# Antibody Fv variants against an RNA-binding protein

The target is an RNA-binding protein from Pseudomonadota: MRILTLNLIGTYFHQIKAGTKTFEFRLRTPYWRTRLEGRTYDMVRVCWGYPKKGDAEREILIPWLGFEEQTIEHEHFGDLPVDVFAIRVRAEGSGTPRTH

The starting binder, with its heavy (HC) and light (LC) chains each numbered sequentially: VH: EVQLVQSGAEVKKPGESLKISCKGSGYYKFDDWIGWVRQMPGKGLEWMGLIEPFDSDVEYSPSFQGQVTISADKSITTAYLQWSSLKASDTAMYYCARKNELPHGGFNSWGQGTLVTVSS VL: DIVMTQTPLSSPVTLGQPASISCRSSQSLDESSDYVELSWLQQRPGQPPRLLIYEVSSRYSGVPDRFSGSGAGTDFTLKISRVEAEDVGVYYCMQEEQDPPTFGGGTKVEIK

A model of the two together, with the target as the first chain:
């Protein structure tokens, strides 16, 4: 089983857990290009920070739903639009990420 | 390359308060985490705590829980380490470290250190 | 907390000869993800730490290829294939598999 781990700030973690966030973004750096381009996963482990394994309050497991490329404005990237990988963390029509 | 700039050295007396800073330079990234590390004179490195600056989520090492306060001002990428009442045993070098491009095992940027001397 | 134990405490080495530093964790580090969150830091005399190796074996940008990392489970190794004068300092392993991050006790590399 191939698992992609994403370590998030609390704001975004809680949005994913609540089912209100559709995408998690990463800059298109060489690091993320290597992990995403031409790759498939079975699951995504979504973490609030760097929790101990099995801390159910700080991690959830969702199916891998792929990613797309987008250009976005984001408060963490200054004033100019940035090119990102948009990792899908909510299935279309799904209300809540699946937890394990 | 992101540079971390720490506030200057401090000479203090026991009982005094202190707040030292760690300012990031460069741009924001999604996975931005700041850690504080103590190095007592002639000793190894000790992890004090980790902060996510956007939500100010702090994880303290058990030895430091309740002994210091870690905080951040997300608008200027600055983290703080604060004592309400210094002890002589707080004499040490304090480093900040930033993890922003290596989410699995790498604090890729380190500050220059802030020497704190507490003597009666 | 995960305890990281480094050996040796001190490694005096003749210039141009190899050095090998061991790090052992109190718990396996490779059971929680596809990634093993074990790194190596170098602290030259009077300087802050700097990252050498992340994810067990990946060299950080600007780190010479004479540095290599290996290991799995509880046992990890940093090797310097040919020690140079600039390699003098203290080397730390560090785990981030579980909060809080923890360091090994350090290994001093020095020229004899």

Every structure and binding outcome described here is a computational prediction, not a measurement.

1. Should I prioritize HC phenylalanine 54 to asparagine when choosing which binders to make? No, predicted binding falls far below that of the starting design. The phenylalanine ring rests against the target's Ile9, Thr11 and His76, and with asparagine the binder cannot be placed reliably. A small polar side chain probably cannot replace that broad nonpolar surface.

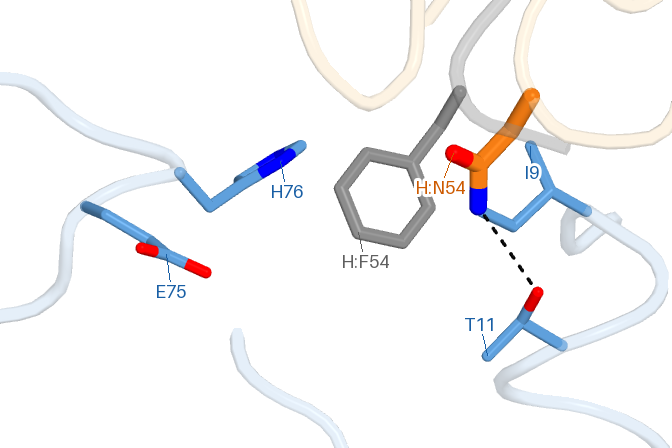
HC phenylalanine 54 to asparagine, with the old side chain in gray, the new one in orange, and target Ile9, Thr11, Glu75 and His76 in blue. The close-ups each come from a single predicted structure, whose polar contacts are dashed; a bond that most other predictions lack is treated as absent in the text.

2. Does HC aspartate 55 to glutamine weaken the interaction with the target? Yes, it is predicted to. The aspartate hydrogen-bonds to the backbone of target Gly10 and Thr11 and to the Thr11 side chain, while the variant yields no trustworthy model of the complex. A short carboxylate suits the exposed backbone at the start of a helix, and the longer, neutral glutamine likely fits less well.

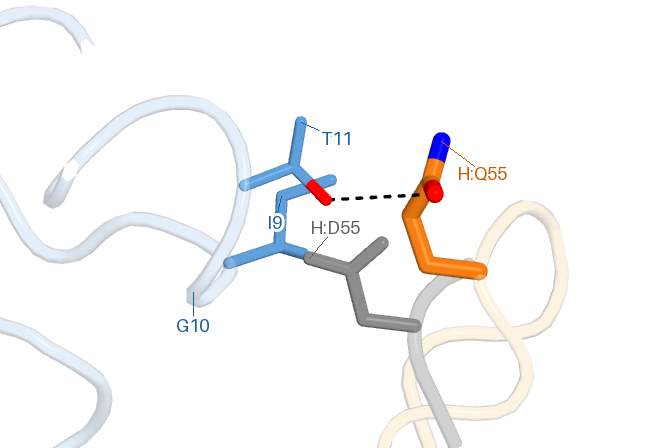
HC aspartate 55 to glutamine, with target Ile9, Gly10 and Thr11.

3. Would a variant with HC phenylalanine 30 to methionine and HC aspartate 57 to threonine bind less well than the running best? Yes, less well, by prediction. HC Phe30 sits among target Tyr12, Phe25, His74 and Phe77, and HC Asp57 hydrogen-bonds to target Trp48. The variant's placement is too uncertain to show what replaces these contacts, and either mutation could be responsible.

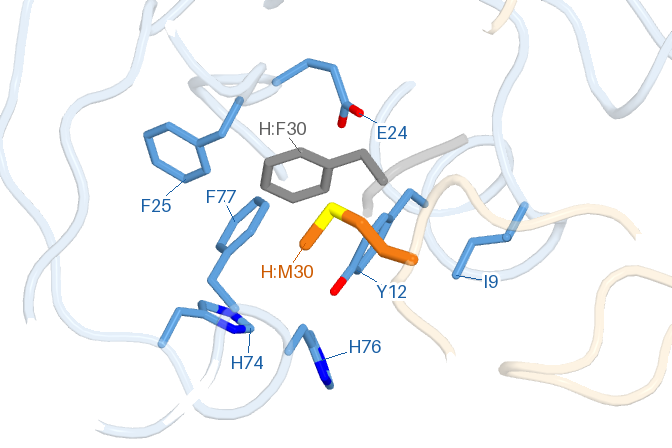
HC phenylalanine 30 to methionine, with target residues including Tyr12, Phe25, His74 and Phe77.

4. Can you tell me whether HC aspartate 31 to histidine damages the interface? It is predicted to benefit binding instead, and the variant replaces the starting design as the running best. The aspartate forms a salt bridge with target Arg26. Histidine hydrogen-bonds to both Arg26 and Glu24 and touches Leu8, while HC Asp55 gains packing against target Gly10. A ring that can both donate and accept hydrogen bonds seems to suit this patch of mixed charge.

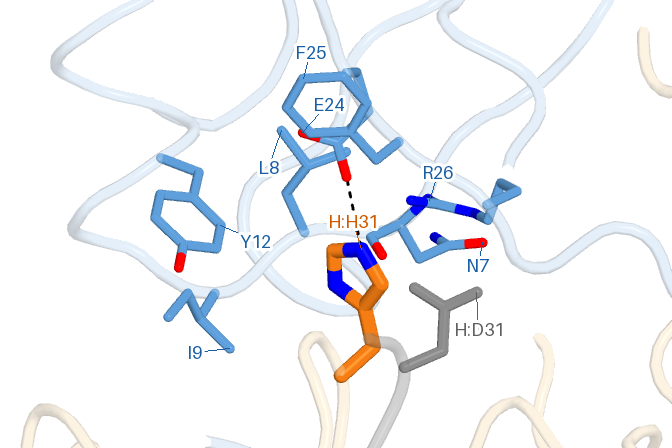
HC aspartate 31 to histidine, with target residues including Leu8, Glu24 and Arg26.

5. Should I prioritize LC glutamine 98 to phenylalanine? No, predicted binding falls. The glutamine, in the third LC binding loop, lies against target Lys52, whereas phenylalanine finds no lasting partner. The mutation appears to trade a useful contact for a nonpolar ring with nothing on the target to cover.

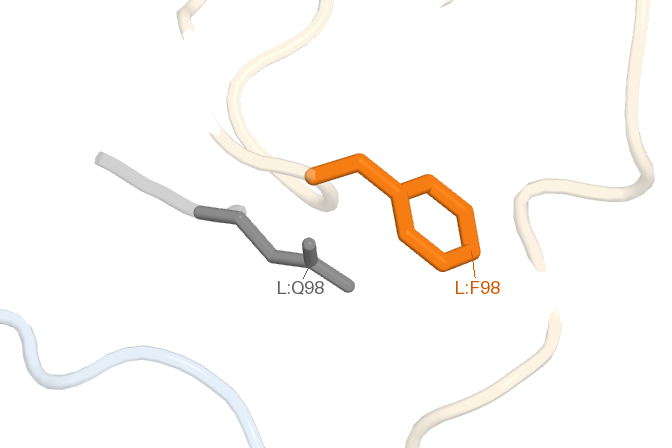
LC glutamine 98 to phenylalanine, with the old binder laid onto the new pose and no target residue near enough to draw.

6. Do HC tyrosine 28 to asparagine and HC tryptophan 33 to aspartate weaken the interaction? Yes, the predicted weakening is large. HC Tyr28 touches target His76, and HC Trp33 spans target Asn7, Leu8, Gly49 and Tyr50. Without them, no dependable binding arrangement emerges. Losing the broad tryptophan surface is a plausible cause, but this round does not separate the two mutations.

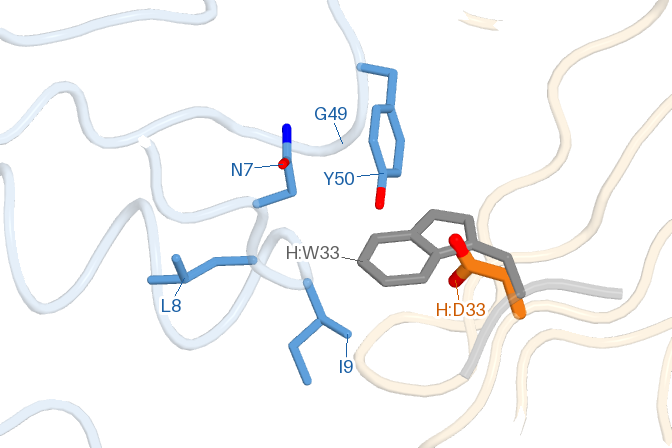
HC tryptophan 33 to aspartate, laid onto the earlier design's pose, with target Asn7, Leu8, Ile9, Gly49 and Tyr50.

7. Would the HC aspartate 57 to arginine variant bind less well than the running best? Yes, it is expected to. Arginine still touches target Trp48, but loses the hydrogen bond to it and brings a positive charge close to target Arg58. Contacts elsewhere shift both ways: HC His104 gains target Asn7 and Trp32, for example, while HC Trp33 loses target Gly49. Repulsion and the missing hydrogen bond probably outweigh the gains.

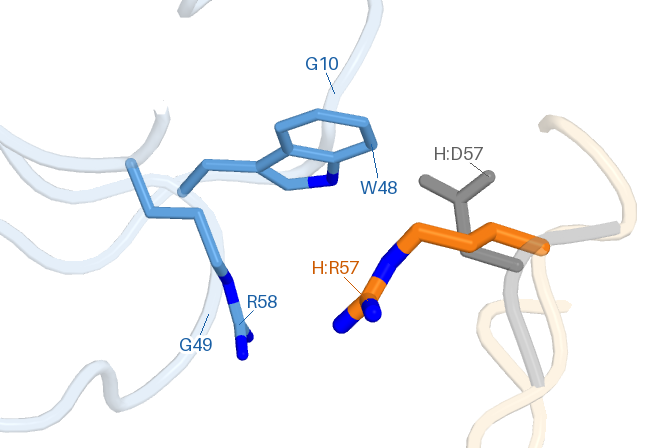
HC aspartate 57 to arginine, with target Gly10, Trp48, Gly49 and Arg58.

8. Can you tell me whether HC lysine 99 to glutamine damages the interface? Yes, modelled binding suffers. The lysine, in the third HC binding loop, lies against target Tyr50, which glutamine only grazes. HC Asp55 and Asp57 also lose some packing, though HC Lys29 and His31 gain some. Lysine's long chain and positive tip may be the better match for an aromatic ring.

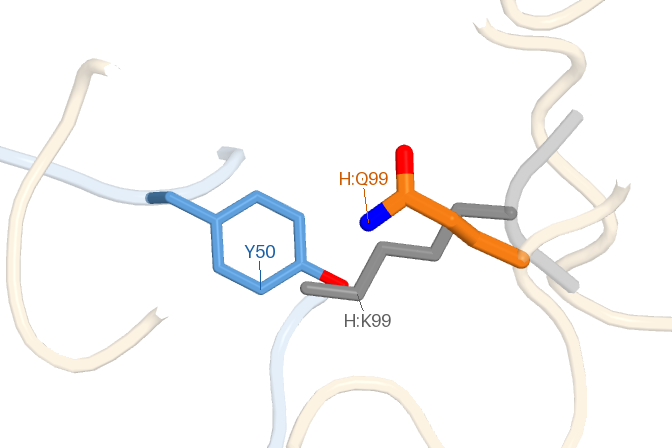
HC lysine 99 to glutamine, with target Tyr50.

9. Should I prioritize HC tyrosine 27 to serine together with HC phenylalanine 30 to serine? No, the pair lowers predicted binding. HC position 27 has no stable target contact before or after. At HC position 30, packing against target Tyr12, Phe25 and Phe77 gives way to contact with His76. Serine is likely too small and polar for this aromatic cluster, although its effect is not isolated.

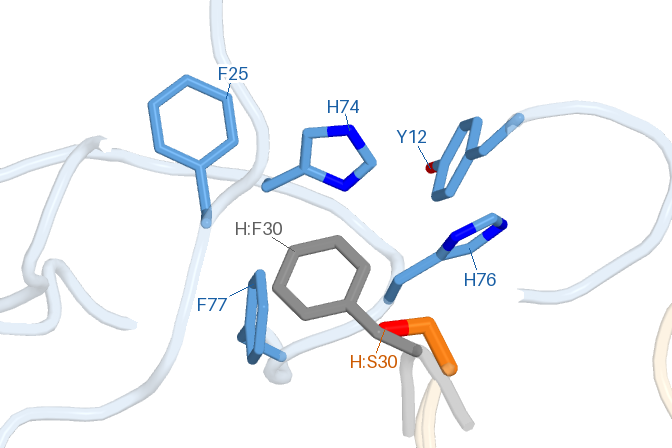
HC phenylalanine 30 to serine, with target Tyr12, Phe25, His74, His76 and Phe77.

10. Does HC aspartate 57 to serine weaken the interaction? Yes, severely, according to the prediction. Aspartate both touches and hydrogen-bonds to target Trp48, and the serine variant cannot be positioned with confidence. Since serine and arginine each do worse, the carboxylate itself seems to matter, perhaps because the positive target Arg58 is nearby.

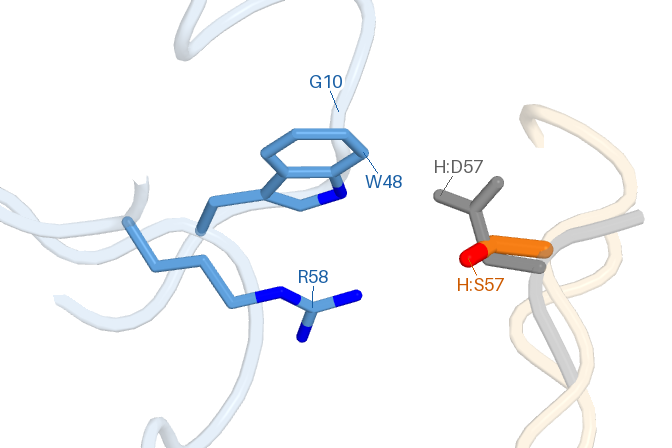
HC aspartate 57 to serine, laid onto the earlier design's pose, with target Gly10, Trp48 and Arg58.

11. Would a variant with HC phenylalanine 30 to valine and HC glutamate 101 to threonine bind less well than the running best? No, it is predicted to bind far better, and both mutations join HC His31 in the running best. Valine keeps target Tyr12 and Phe77, gives up Phe25, and adds Ile9 and His76. Where glutamate has no lasting contact, threonine hydrogen-bonds to the backbone of target Asn7, and its own backbone bonds to target Arg26 and Trp32. HC Lys29 also gains a backbone hydrogen bond with target His76, though HC Asp57 loses its packing against target Trp48. The compact side chains may let both loops settle closer, but neither earns the credit alone.

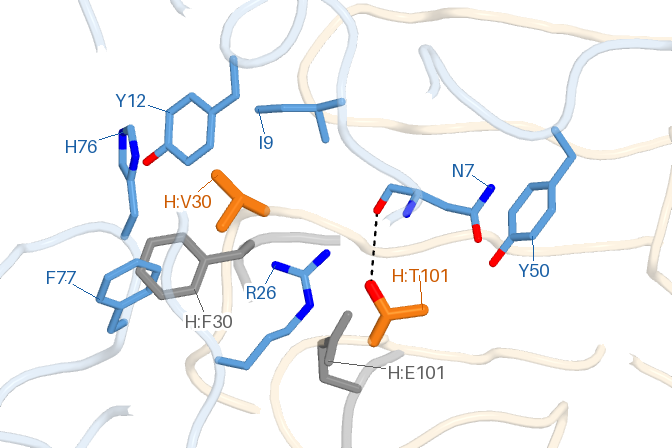
HC phenylalanine 30 to valine and glutamate 101 to threonine, with target residues including Asn7, Ile9, Tyr12, Arg26, His76 and Phe77.

12. Can you tell me whether HC threonine 101 to alanine damages the interface? Yes, predicted binding suffers greatly. The hydrogen bonds to target Asn7, Arg26 and Trp32 disappear, and alanine merely brushes Tyr31 and Trp32. HC Lys29 also lets go of target His76, and HC Val30 of target Tyr12. This round shows that threonine matters in this design, possibly by holding its loop in a shape that also seats the neighboring one.

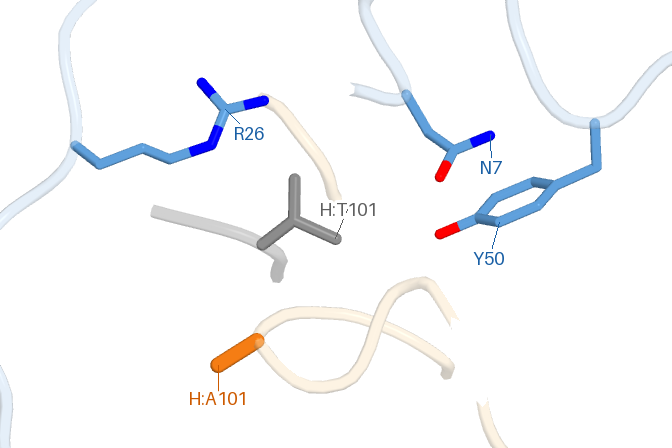
HC threonine 101 to alanine, with target Asn7, Arg26 and Tyr50.

13. Should I prioritize LC proline 101 to phenylalanine? Yes, predicted binding rises, and the mutation is carried into the running best. Proline makes no consistent target contact, while phenylalanine reaches target Tyr50. HC Leu50 joins it there as LC Asp99 loses its packing on that ring. HC Asp57 again rests on target Trp48 and the LC Ser32 backbone bonds to target Thr5, although HC Thr101 loses its bond to target Asn7. More nonpolar surroundings for target Tyr50 probably explain the gain.

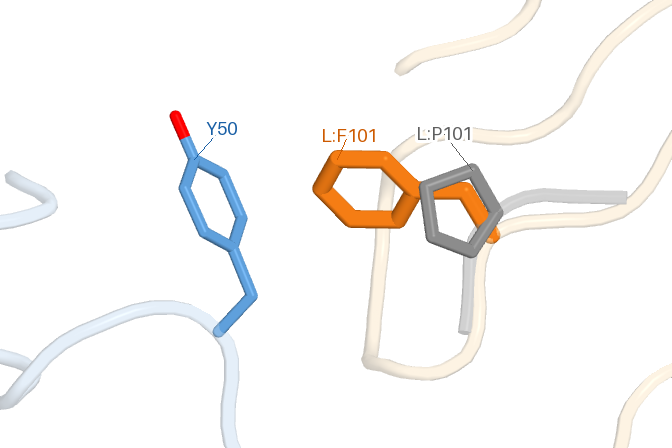
LC proline 101 to phenylalanine, with target Tyr50.

14. Do LC glutamate 31 to threonine and LC tyrosine 54 to asparagine weaken the interaction? No, the modelled interaction is essentially unaffected, and the running best stays as it is. At LC position 31, a salt bridge with target Lys53 becomes a backbone hydrogen bond. At LC position 54, in the framework, packing against target Tyr31 fades to a glancing touch. These contacts may contribute little, or the two effects may cancel.

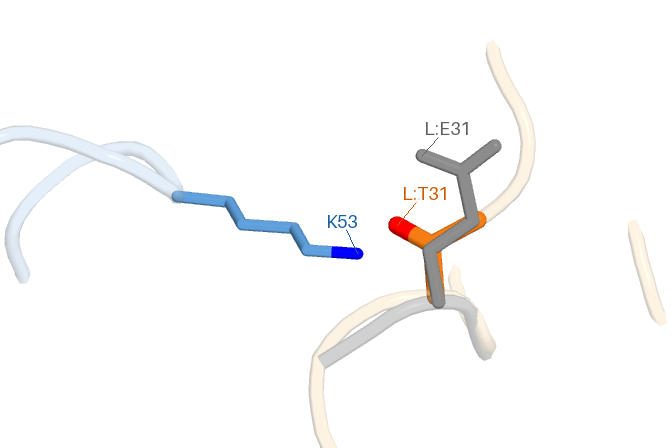
LC glutamate 31 to threonine, with target Lys53.

15. Would a variant with HC tyrosine 28 to phenylalanine and LC serine 33 to aspartate bind less well than the running best? Yes, computed binding is weaker. HC Tyr28 leans on target Leu27 and Phe77, while phenylalanine holds neither. LC Ser33 hydrogen-bonds to target Thr5, whereas aspartate lies against target Arg2. HC Lys29, HC His31 and LC Ser32 lose hydrogen bonds too, which suggests that both loops shift, so the loss cannot be assigned to one mutation.

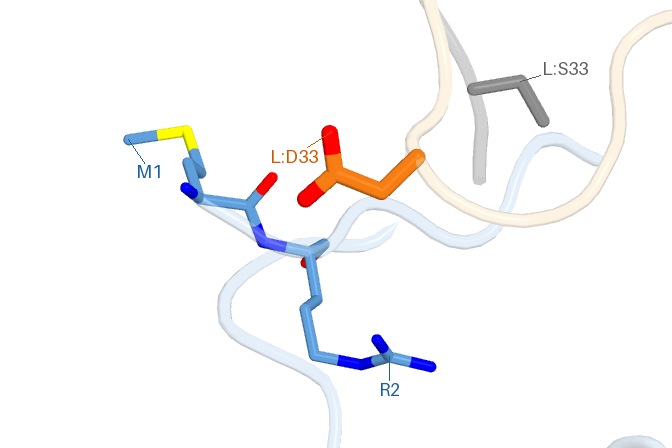
LC serine 33 to aspartate, with the old binder laid onto the new pose, beside target Met1 and Arg2.

The best design overall comes from round 13 and is predicted to bind far better than the start. It carries HC phenylalanine 30 to valine, HC aspartate 31 to histidine, HC glutamate 101 to threonine and LC proline 101 to phenylalanine.

Its sequence is: VH: EVQLVQSGAEVKKPGESLKISCKGSGYYKVHDWIGWVRQMPGKGLEWMGLIEPFDSDVEYSPSFQGQVTISADKSITTAYLQWSSLKASDTAMYYCARKNTLPHGGFNSWGQGTLVTVSS VL: DIVMTQTPLSSPVTLGQPASISCRSSQSLDESSDYVELSWLQQRPGQPPRLLIYEVSSRYSGVPDRFSGSGAGTDFTLKISRVEAEDVGVYYCMQEEQDPFTFGGGTKVEIK

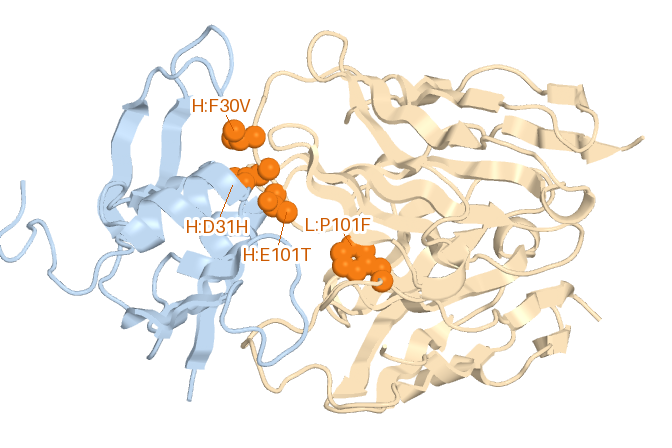
The whole final complex, with the target in pale blue, the binder in pale orange, and side chains that differ from the start as orange spheres.

Against this target, the predictions favor nonpolar cover in two places. Around target Tyr50, they prefer phenylalanine at LC 101 and the long lysine chain at HC 99, alongside HC Trp33. Across target Ile9, Tyr12, His76 and Phe77, they prefer phenylalanine at HC 54, with valine at HC 30 and tyrosine at HC 28. The evidence for HC 28, 30 and 33 comes only from paired mutations.

They also favor well-matched hydrogen bonding: histidine at HC 31 for target Glu24 and Arg26, threonine at HC 101 beside target Arg26 and Trp32, aspartate at HC 55 for target Gly10 and Thr11, and aspartate at HC 57 for target Trp48. They argue against replacing the contacting HC aromatics with small polar residues, giving up either aspartate, trimming HC Thr101 to alanine, placing a positive charge near target Arg58, or adding a ring at LC 98, where it finds no partner.